The binder covers a largely helical surface of the Schizosaccharomyces pombe large ribosomal subunit protein mL67 (mhr1), together with neighbouring loops. This surface mixes acidic and polar side chains with tyrosines, prolines and an arginine.

Target sequence: MLEKNKYLYIFRHIQTNQVLLSQGNVLKKTALFQLPYPLQKPVAPNGMRPAKLRKDHWVPLLKVEFPNESMFQSVFMQLLNYRKYRSVQPLTSDLLKLPIPVRRRKIMRQEVPNTIADLADILNKEKFPENSVRLQLSDKSDSEYADWPPSVQIDSEEIKLSRGFREKTTVDEAR

Starting antibody Fv: VH: QVTLKESGPTLVKPTQTLTLTCTFSGFSLSKYGVGVAWIRQPPGKALEWLAHIYWDDDKRYYPALKNRLTITKDTSKNQVVLTMTNMDPVDTATYYCAKLRYMSSSGYFDYWGQGTLVTVSS VL: EIVLTQSPDFQSVTPKEKVTITCRASQSIGMYIHWYQQKPDQYPKLLIKYASRSFSGVPSRFSGSGSGTDFTLTINSLEAEDAATYYCQQYDSLPLTFGQGTKVEIK

This is the structural model for those sequences.
Amino acid sequence: MLEKNKYLYIFRHIQTNQVLLSQGNVLKKTALFQLPYPLQKPVAPNGMRPAKLRKDHWVPLLKVEFPNESMFQSVFMQLLNYRKYRSVQPLTSDLLKLPIPVRRRKIMRQEVPNTIADLADILNKEKFPENSVRLQLSDKSDSEYADWPPSVQIDSEEIKLSRGFREKTTVDEAR
Amino acid sequence: QVTLKESGPTLVKPTQTLTLTCTFSGFSLSKYGVGVAWIRQPPGKALEWLAHIYWDDDKRYYPALKNRLTITKDTSKNQVVLTMTNMDPVDTATYYCAKLRYMSSSGYFDYWGQGTLVTVSS
Amino acid sequence: EIVLTQSPDFQSVTPKEKVTITCRASQSIGMYIHWYQQKPDQYPKLLIKYASRSFSGVPSRFSGSGSGTDFTLTINSLEAEDAATYYCQQYDSLPLTFGQGTKVEIK
């Protein structure tokens, strides 16, 4: 008998900072359907995503443990709805003045803070018991993107990299 | 707990330069999407945005006042400083500093200081 | 520069009644409007962001709606502590601008 899932996993792209939501700790290729545009500019007629999932390009951003599967499913679906709602909103006039490559980079860099803020907004509106939702981040300073309700317990330990090894040089300098 | 506090002179003579300091705590101005803004409110009147500075030191000014305003930050001291030259009695207002949250290519002010009333009079 | 025009400038409203405040932009600003409450002798406080998203800790009686040029802030059942001036603010484009404010008093 398989246990029902009560964990939300969120991944970040190492270069673009785009975000993928996952029900499992390993990304599936179907997660790419969450991307509104491909990472490369050849556009399919329906605007679908890249053909391949490069798993080495996606790192853990955060993990959430819910009290049960029902609460997980509710929050997961709401997060997907927030992302869809944002994707159909008109861009700001200031953003539209920028050259397309610059505009695209600014939009993608906002995905991490936007997703974290969306998660917190959903959790603030839910009436979960105090300390019933456990949040673990890869970078604890990312908790600063939102105000968290009493239901959320932020884990003091950061998510360990799957390789068990820290890479400090080129990623730190890329910003 | 996010806090911001304005400090500086409360009385300034016409033509003098006003220097206001915003000292804040509970957030980092080096974090992406964070800024600090100065907004003023003349007595009994609406809010007026003056300037803001972003985490990456990008600075924006109200165009009509750009030649009179300078905004700078000192991240190590958690301070943002506004300088406004050639003060005039019409500049009498309560001056607020506020935390700017820049997300989705728009921005709003989620936390404000208490404000400081600056009177410009002979 | 985008001008935000609020209506009405002033309302005196019986407790528990509905308050409606509108904000009209001089050009389309999508949903990039934010609402603030300023009680007498206090600093402004954020209520609503992105036209309709409540800020943390804001009572559920406050709601926002609209897109494009016409936006509405609603207080479904006015409480005594809601006596304040309400401002809309846009950041669709610089310069950032505020509406002129709407003062709400208890009748």

Residues are numbered sequentially along each chain, not by an antibody scheme. Binder residues are marked heavy-chain or light-chain. Every structure here, and every gain, loss or tie, is computed rather than measured.

## Trial 1: heavy-chain M103→F

Heavy-chain M103, in CDR-H3, rests against P113 and A117 on a target helix. The predicted affinity conferred by M103→F trails that of the starting design, which is kept. The variant has no reliable modelled placement, so contacts cannot explain the loss.

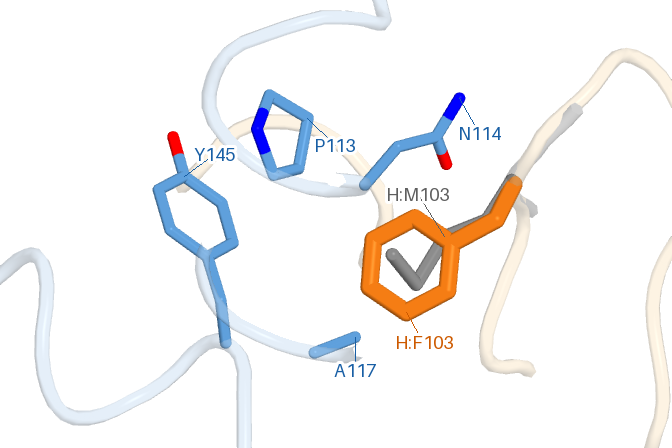
Heavy-chain M103→F, with the old side chain gray, the new one orange, and target P113, N114, A117 and Y145 blue. Only one of the repeated predictions is pictured each time, with dashes for its possible hydrogen bonds; the text goes by what most predictions agree on, which may be fewer bonds.

## Trial 2: heavy-chain Y32→K

Heavy-chain Y32, in CDR-H1, lies against target R109, Q110 and P113. Following Y32→K, the target is expected to be bound less well than by the starting design, so tyrosine stays.

The binder shifts, and the lysine hydrogen-bonds to target S141 and touches Y145. Heavy-chain K99 and R101 gain salt bridges to target D147, while heavy-chain K31 loses its bonds to target S141 and D142. The new charge pairs apparently cannot repay these losses and the missing ring.

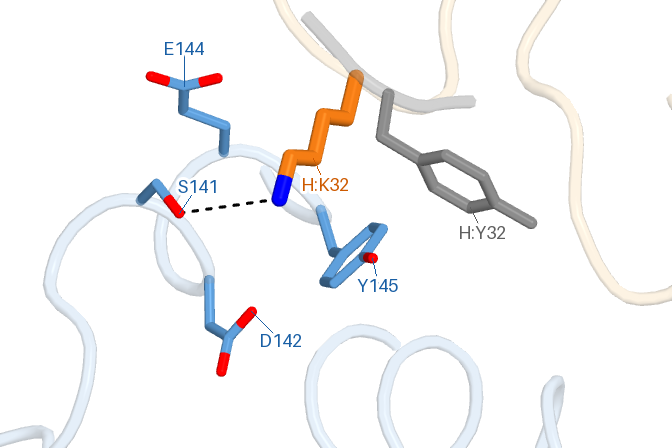
Heavy-chain Y32→K near target S141, D142, E144 and Y145, with the old binder laid onto the new pose.

## Trial 3: heavy-chain M103→L

This replacement puts a branched side chain where methionine touches target P113 and A117. As far as predicted binding goes, M103→L is about neutral, and the starting design stands. Leucine touches only target P113, and seems a passable hydrophobic substitute with nothing extra to offer.

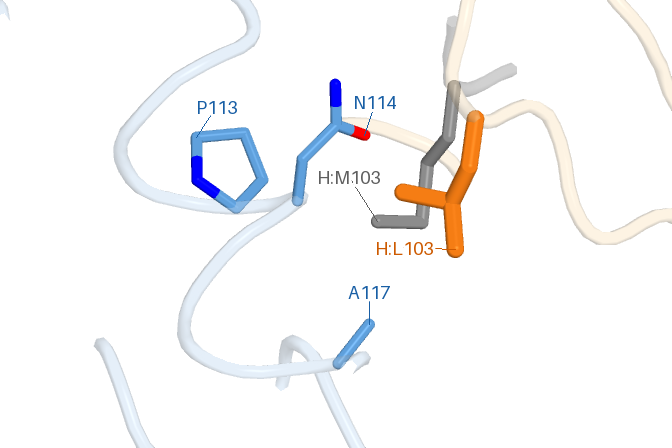
Heavy-chain M103→L beside target P113, N114 and A117.

## Trial 4: heavy-chain M103→Y

Here tyrosine is examined in place of the same methionine, next to target P113 and A117. Predicted binding is enhanced, and this variant becomes the best design so far.

The tyrosine lies along target N114, A117 and D118 and hydrogen-bonds to R86 and D118. Since phenylalanine fares worse than methionine, the hydroxyl is the likely advantage: it can both donate and accept hydrogen bonds, which suits a site flanked by opposite charges.

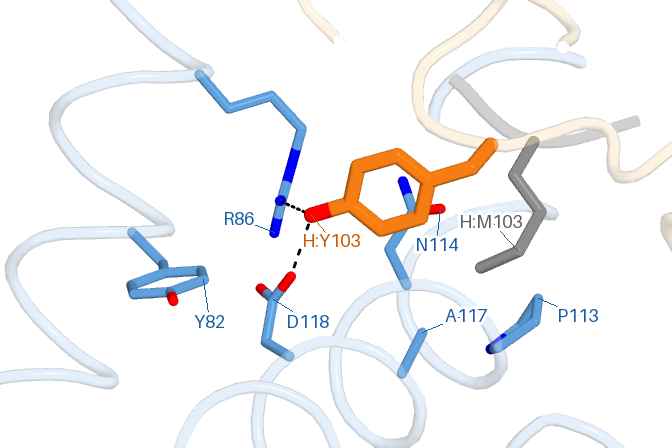
Heavy-chain M103→Y among target R86, N114, A117 and D118.

## Trial 5: heavy-chain K99→H and light-chain D92→T

Heavy-chain K99, in CDR-H3, has no lasting contact with the target. Light-chain D92, in CDR-L3, touches target T92 and hydrogen-bonds to S93 and D94, partly backbone to backbone. Against the target, the doubly replaced form is predicted to perform far worse than the best design so far, and is dropped. No dependable bound arrangement emerges, and this trial alone cannot divide the blame.

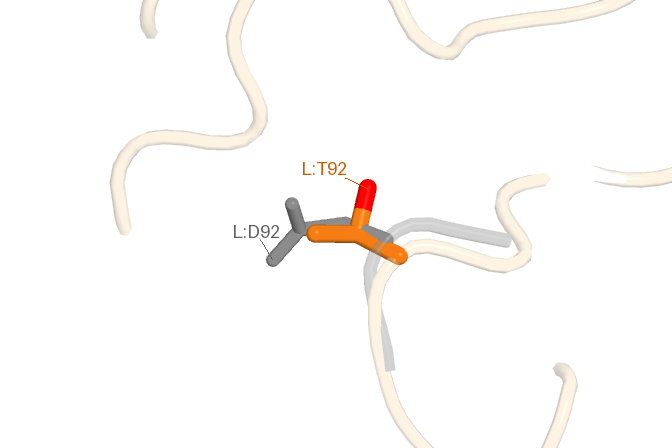
Light-chain D92→T, with the old binder laid onto the new pose and no target residue near enough to draw.

## Trial 6: heavy-chain K99→H

Heavy-chain K99, which lacks a steady target partner, is now replaced alone. The computed affinity conferred by K99→H falls far below that of the best design so far, so lysine stays.

The binder's placement is again uncertain, and this replacement could account for the previous loss by itself. Direct contacts do not explain it; the lysine may support the shape of CDR-H3 from its base.

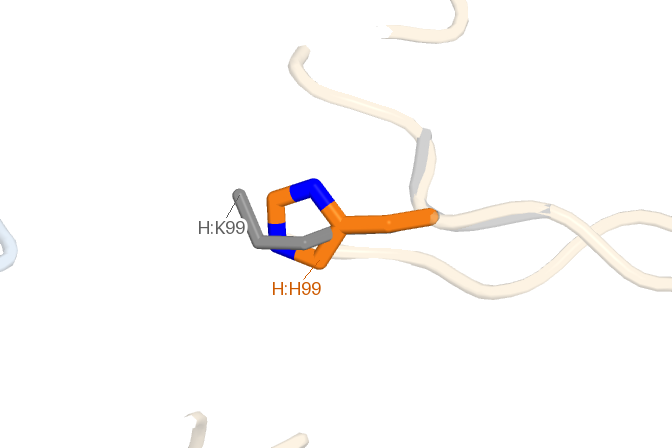
Heavy-chain K99→H, with the old binder laid onto the new pose and no target residue within drawing range.

## Trial 7: heavy-chain Y102→L and light-chain S56→Y

Heavy-chain Y102, in CDR-H3, touches target Q110, while light-chain S56, in CDR-L2, has no persistent partner in the current design. Following both replacements, the target is expected to be bound better than by the best design so far. Both are carried forward.

The leucine makes no steady contact, but the new tyrosine reaches target N124 and D147. Elsewhere, heavy-chain K31 gains a salt bridge to target D139. The larger light-chain side chain plausibly helps by covering more surface, although neither replacement is tested alone.

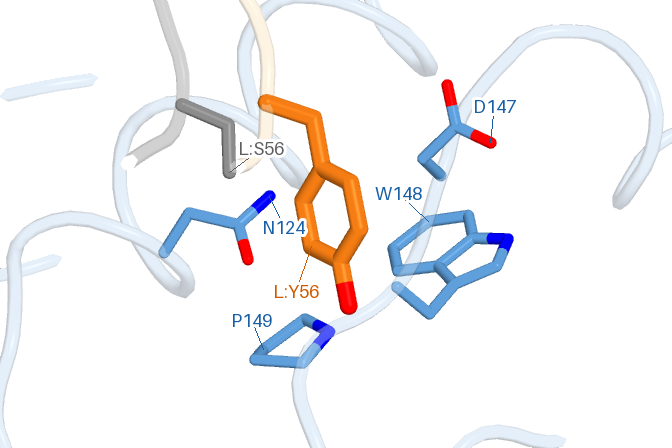
Light-chain S56→Y beside target N124, D147, W148 and P149.

## Trial 8: heavy-chain F27→Y and light-chain M31→S

Heavy-chain F27, in CDR-H1, only grazes target E144, and light-chain M31, in CDR-L1, leans on target Q89. As far as modelled binding goes, the pair is roughly neutral and is not kept.

The tyrosine remains just as peripheral, while the serine hydrogen-bonds to target Y85 and Q89. Those bonds may simply offset the lost methionine packing.

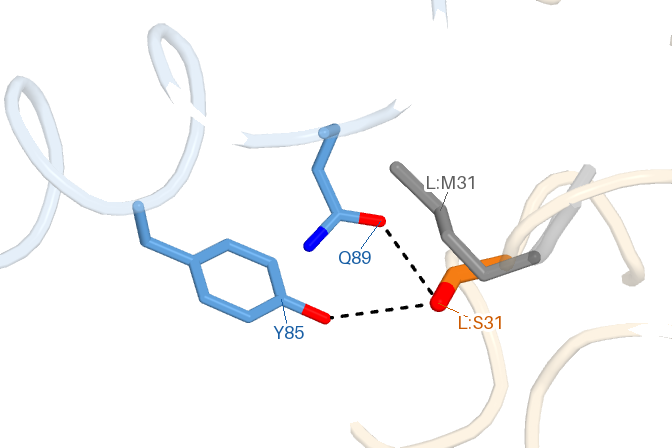
Light-chain M31→S beside target Y85 and Q89.

## Trial 9: heavy-chain S104→Y and light-chain D92→N

Heavy-chain S104, in CDR-H3, hydrogen-bonds through its backbone to target N114, and light-chain D92 bonds to target S93 and D94. Here the two replacements are examined together. Predicted binding is diminished, and neither is retained.

The tyrosine adds hydrogen bonds to the target backbone at Y85, R86 and Q89. However, the asparagine lacks the backbone bond to target D94, heavy-chain Y103 stops packing against target R86, and light-chain R53 loses its salt bridge to target D118. The bulky ring may disturb its neighbours, though either replacement could be responsible.

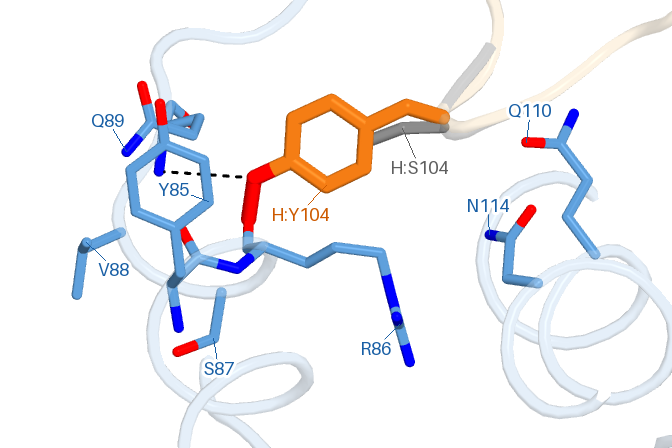
Heavy-chain S104→Y among target Y85, R86, Q89 and N114.

## Trial 10: heavy-chain S104→D and light-chain M31→Y

Heavy-chain S104 again starts with its backbone bonded to target N114, and light-chain M31 against target Q89. The form with both replacements is predicted to perform about on a par with the best design so far, which stays unchanged.

The aspartate keeps the backbone bond and touches target R86 without forming a salt bridge. The tyrosine spans target Y85 and Q89. Hydrogen bonds lost by heavy-chain S28 and R101 may cancel these gains.

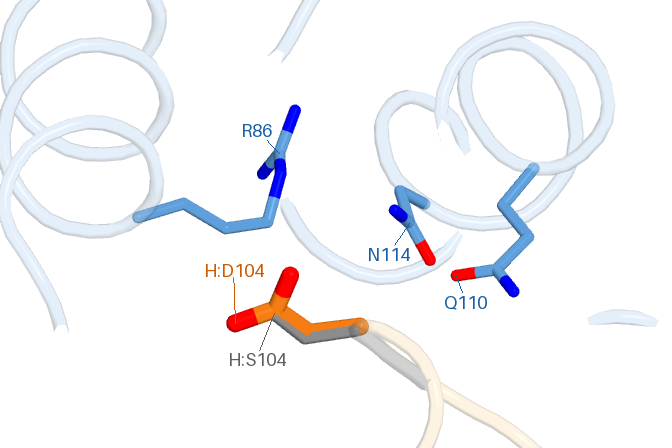
Heavy-chain S104→D near target R86, Q110 and N114.

## Trial 11: light-chain M31→W and D92→Y

Aromatic rings replace light-chain M31, which touches target Q89, and light-chain D92, which bonds to target S93 and D94. The predicted affinity conferred by the pair exceeds that of the best design so far, and both are carried forward.

The tryptophan covers target Y85, R86 and Q89. The tyrosine lies against target T92 and S93, keeping the backbone-to-backbone bond with S93, and heavy-chain R60 gains a salt bridge to target D94. Broader packing and the removal of a negative charge near that aspartate could both help, but their shares are unresolved.

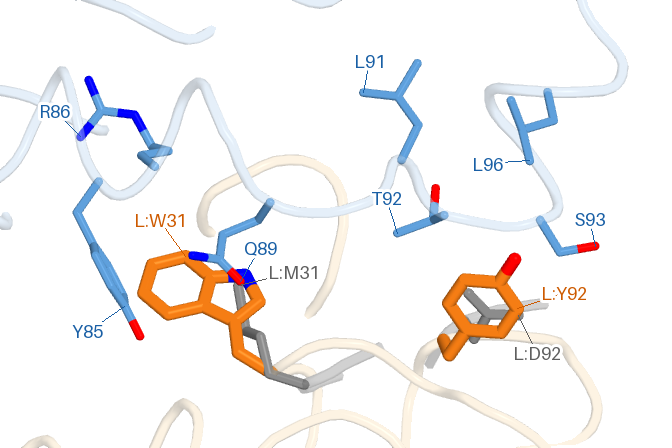
Light-chain M31→W and D92→Y with target Y85, R86, Q89, T92 and S93.

## Trial 12: heavy-chain K31→L and Y103→E

Heavy-chain K31, in CDR-H1, hydrogen-bonds to target S141, touches Y145 and forms a salt bridge with D142. Heavy-chain Y103 links target R86 and D118. Following both replacements, the target is expected to be bound far worse than by the best design so far. Both are discarded.

The leucine touches target E144 and Y145 but loses the lysine's polar bonds. The glutamate pairs with target R86, yet gives up the ring's packing and sits close to the negative D118. Both changes probably suit these acidic surroundings poorly.

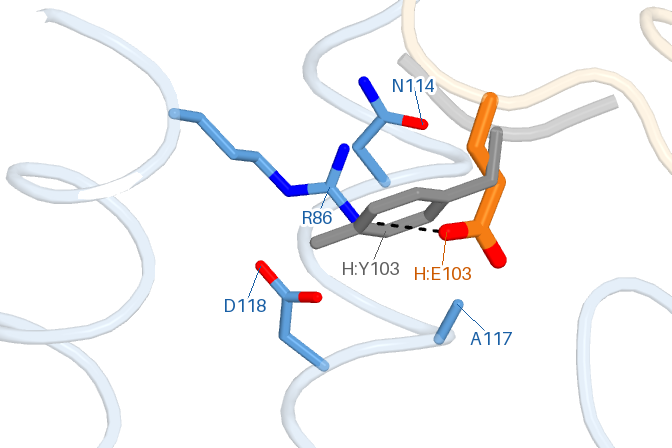
Heavy-chain Y103→E among target R86, N114, A117 and D118.

## Trial 13: heavy-chain S105→L

Heavy-chain S105, in CDR-H3, touches target L95 and hydrogen-bonds to Q110. As far as computed binding goes, S105→L is about neutral, so serine stays. Leucine nestles against target L95, I107 and Q110 without the serine's hydrogen bonds, suggesting an even trade of polar for hydrophobic contact.

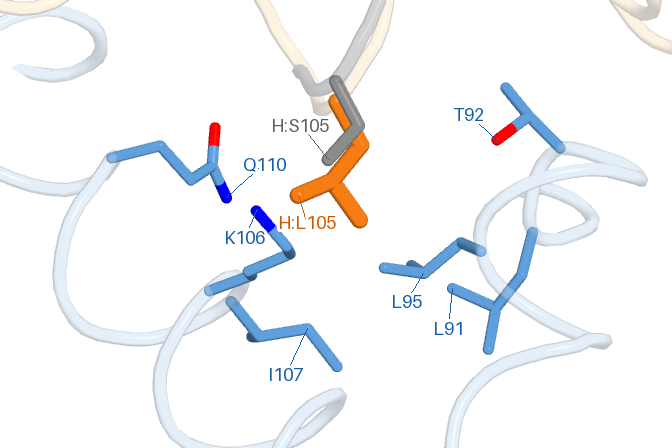
Heavy-chain S105→L near target L95, I107 and Q110.

## Trial 14: heavy-chain S106→H and Y111→P

Here two CDR-H3 replacements are examined. Heavy-chain S106 just brushes target T92, while heavy-chain Y111 rests on target D147 and hydrogen-bonds to it. Predicted binding is greatly diminished, and the pair is rejected.

The histidine hydrogen-bonds to target T92 and D94, but the proline holds no steady contact. Losing the tyrosine and constraining the loop's backbone is a plausible cause, although the histidine cannot be cleared.

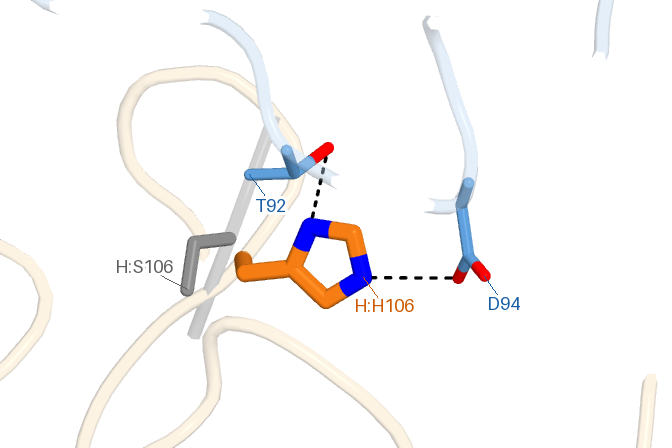
Heavy-chain S106→H beside target T92 and D94.

## The best design and what the predictions favor

The best design overall comes from trial 11 and is predicted to bind far better than the start. It carries heavy-chain Y102→L and M103→Y with light-chain M31→W, S56→Y and D92→Y, and its interface is modelled with confidence.

Final sequence: VH: QVTLKESGPTLVKPTQTLTLTCTFSGFSLSKYGVGVAWIRQPPGKALEWLAHIYWDDDKRYYPALKNRLTITKDTSKNQVVLTMTNMDPVDTATYYCAKLRLYSSSGYFDYWGQGTLVTVSS VL: EIVLTQSPDFQSVTPKEKVTITCRASQSIGWYIHWYQQKPDQYPKLLIKYASRSFYGVPSRFSGSGSGTDFTLTINSLEAEDAATYYCQQYYSLPLTFGQGTKVEIK

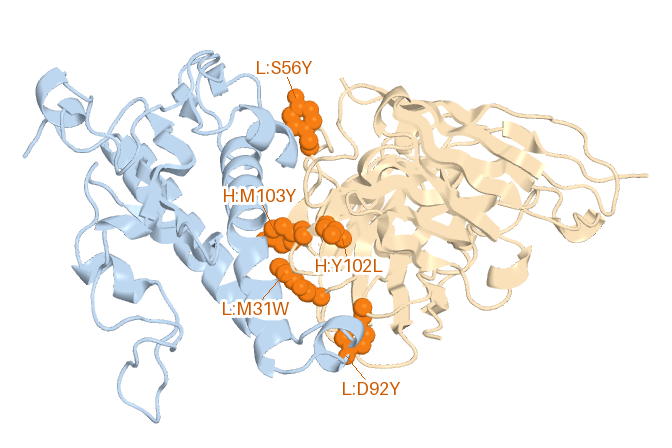
The whole final complex, with the target pale blue, the binder pale orange and side chains that differ from the start as orange spheres.

At the centre, the predictions favor tyrosine at heavy-chain 103, packed along the helix and bonded to target R86 and D118. This is the only gain traced to a single replacement. Around it, they favor aromatic side chains at light-chain 31, 56 and 92, each introduced as part of a pair.

The target's acidic residues are met by positive charges or hydrogen-bond donors. Heavy-chain K31, R60 and Y111 engage target D142, D94 and D147 respectively, and light-chain R53 engages target D118. Serine suffices at heavy-chain 104 and 105, and lysine is favored at heavy-chain 99 despite its lack of steady contact.

The predictions disfavor lysine at heavy-chain 32, histidine at heavy-chain 99 and phenylalanine at heavy-chain 103. Paired trials also caution, less specifically, against an acid beside target D118, loss of heavy-chain K31, a bulky ring at heavy-chain 104 and proline at heavy-chain 111. A new contact is worth judging by what it displaces as well as what it adds.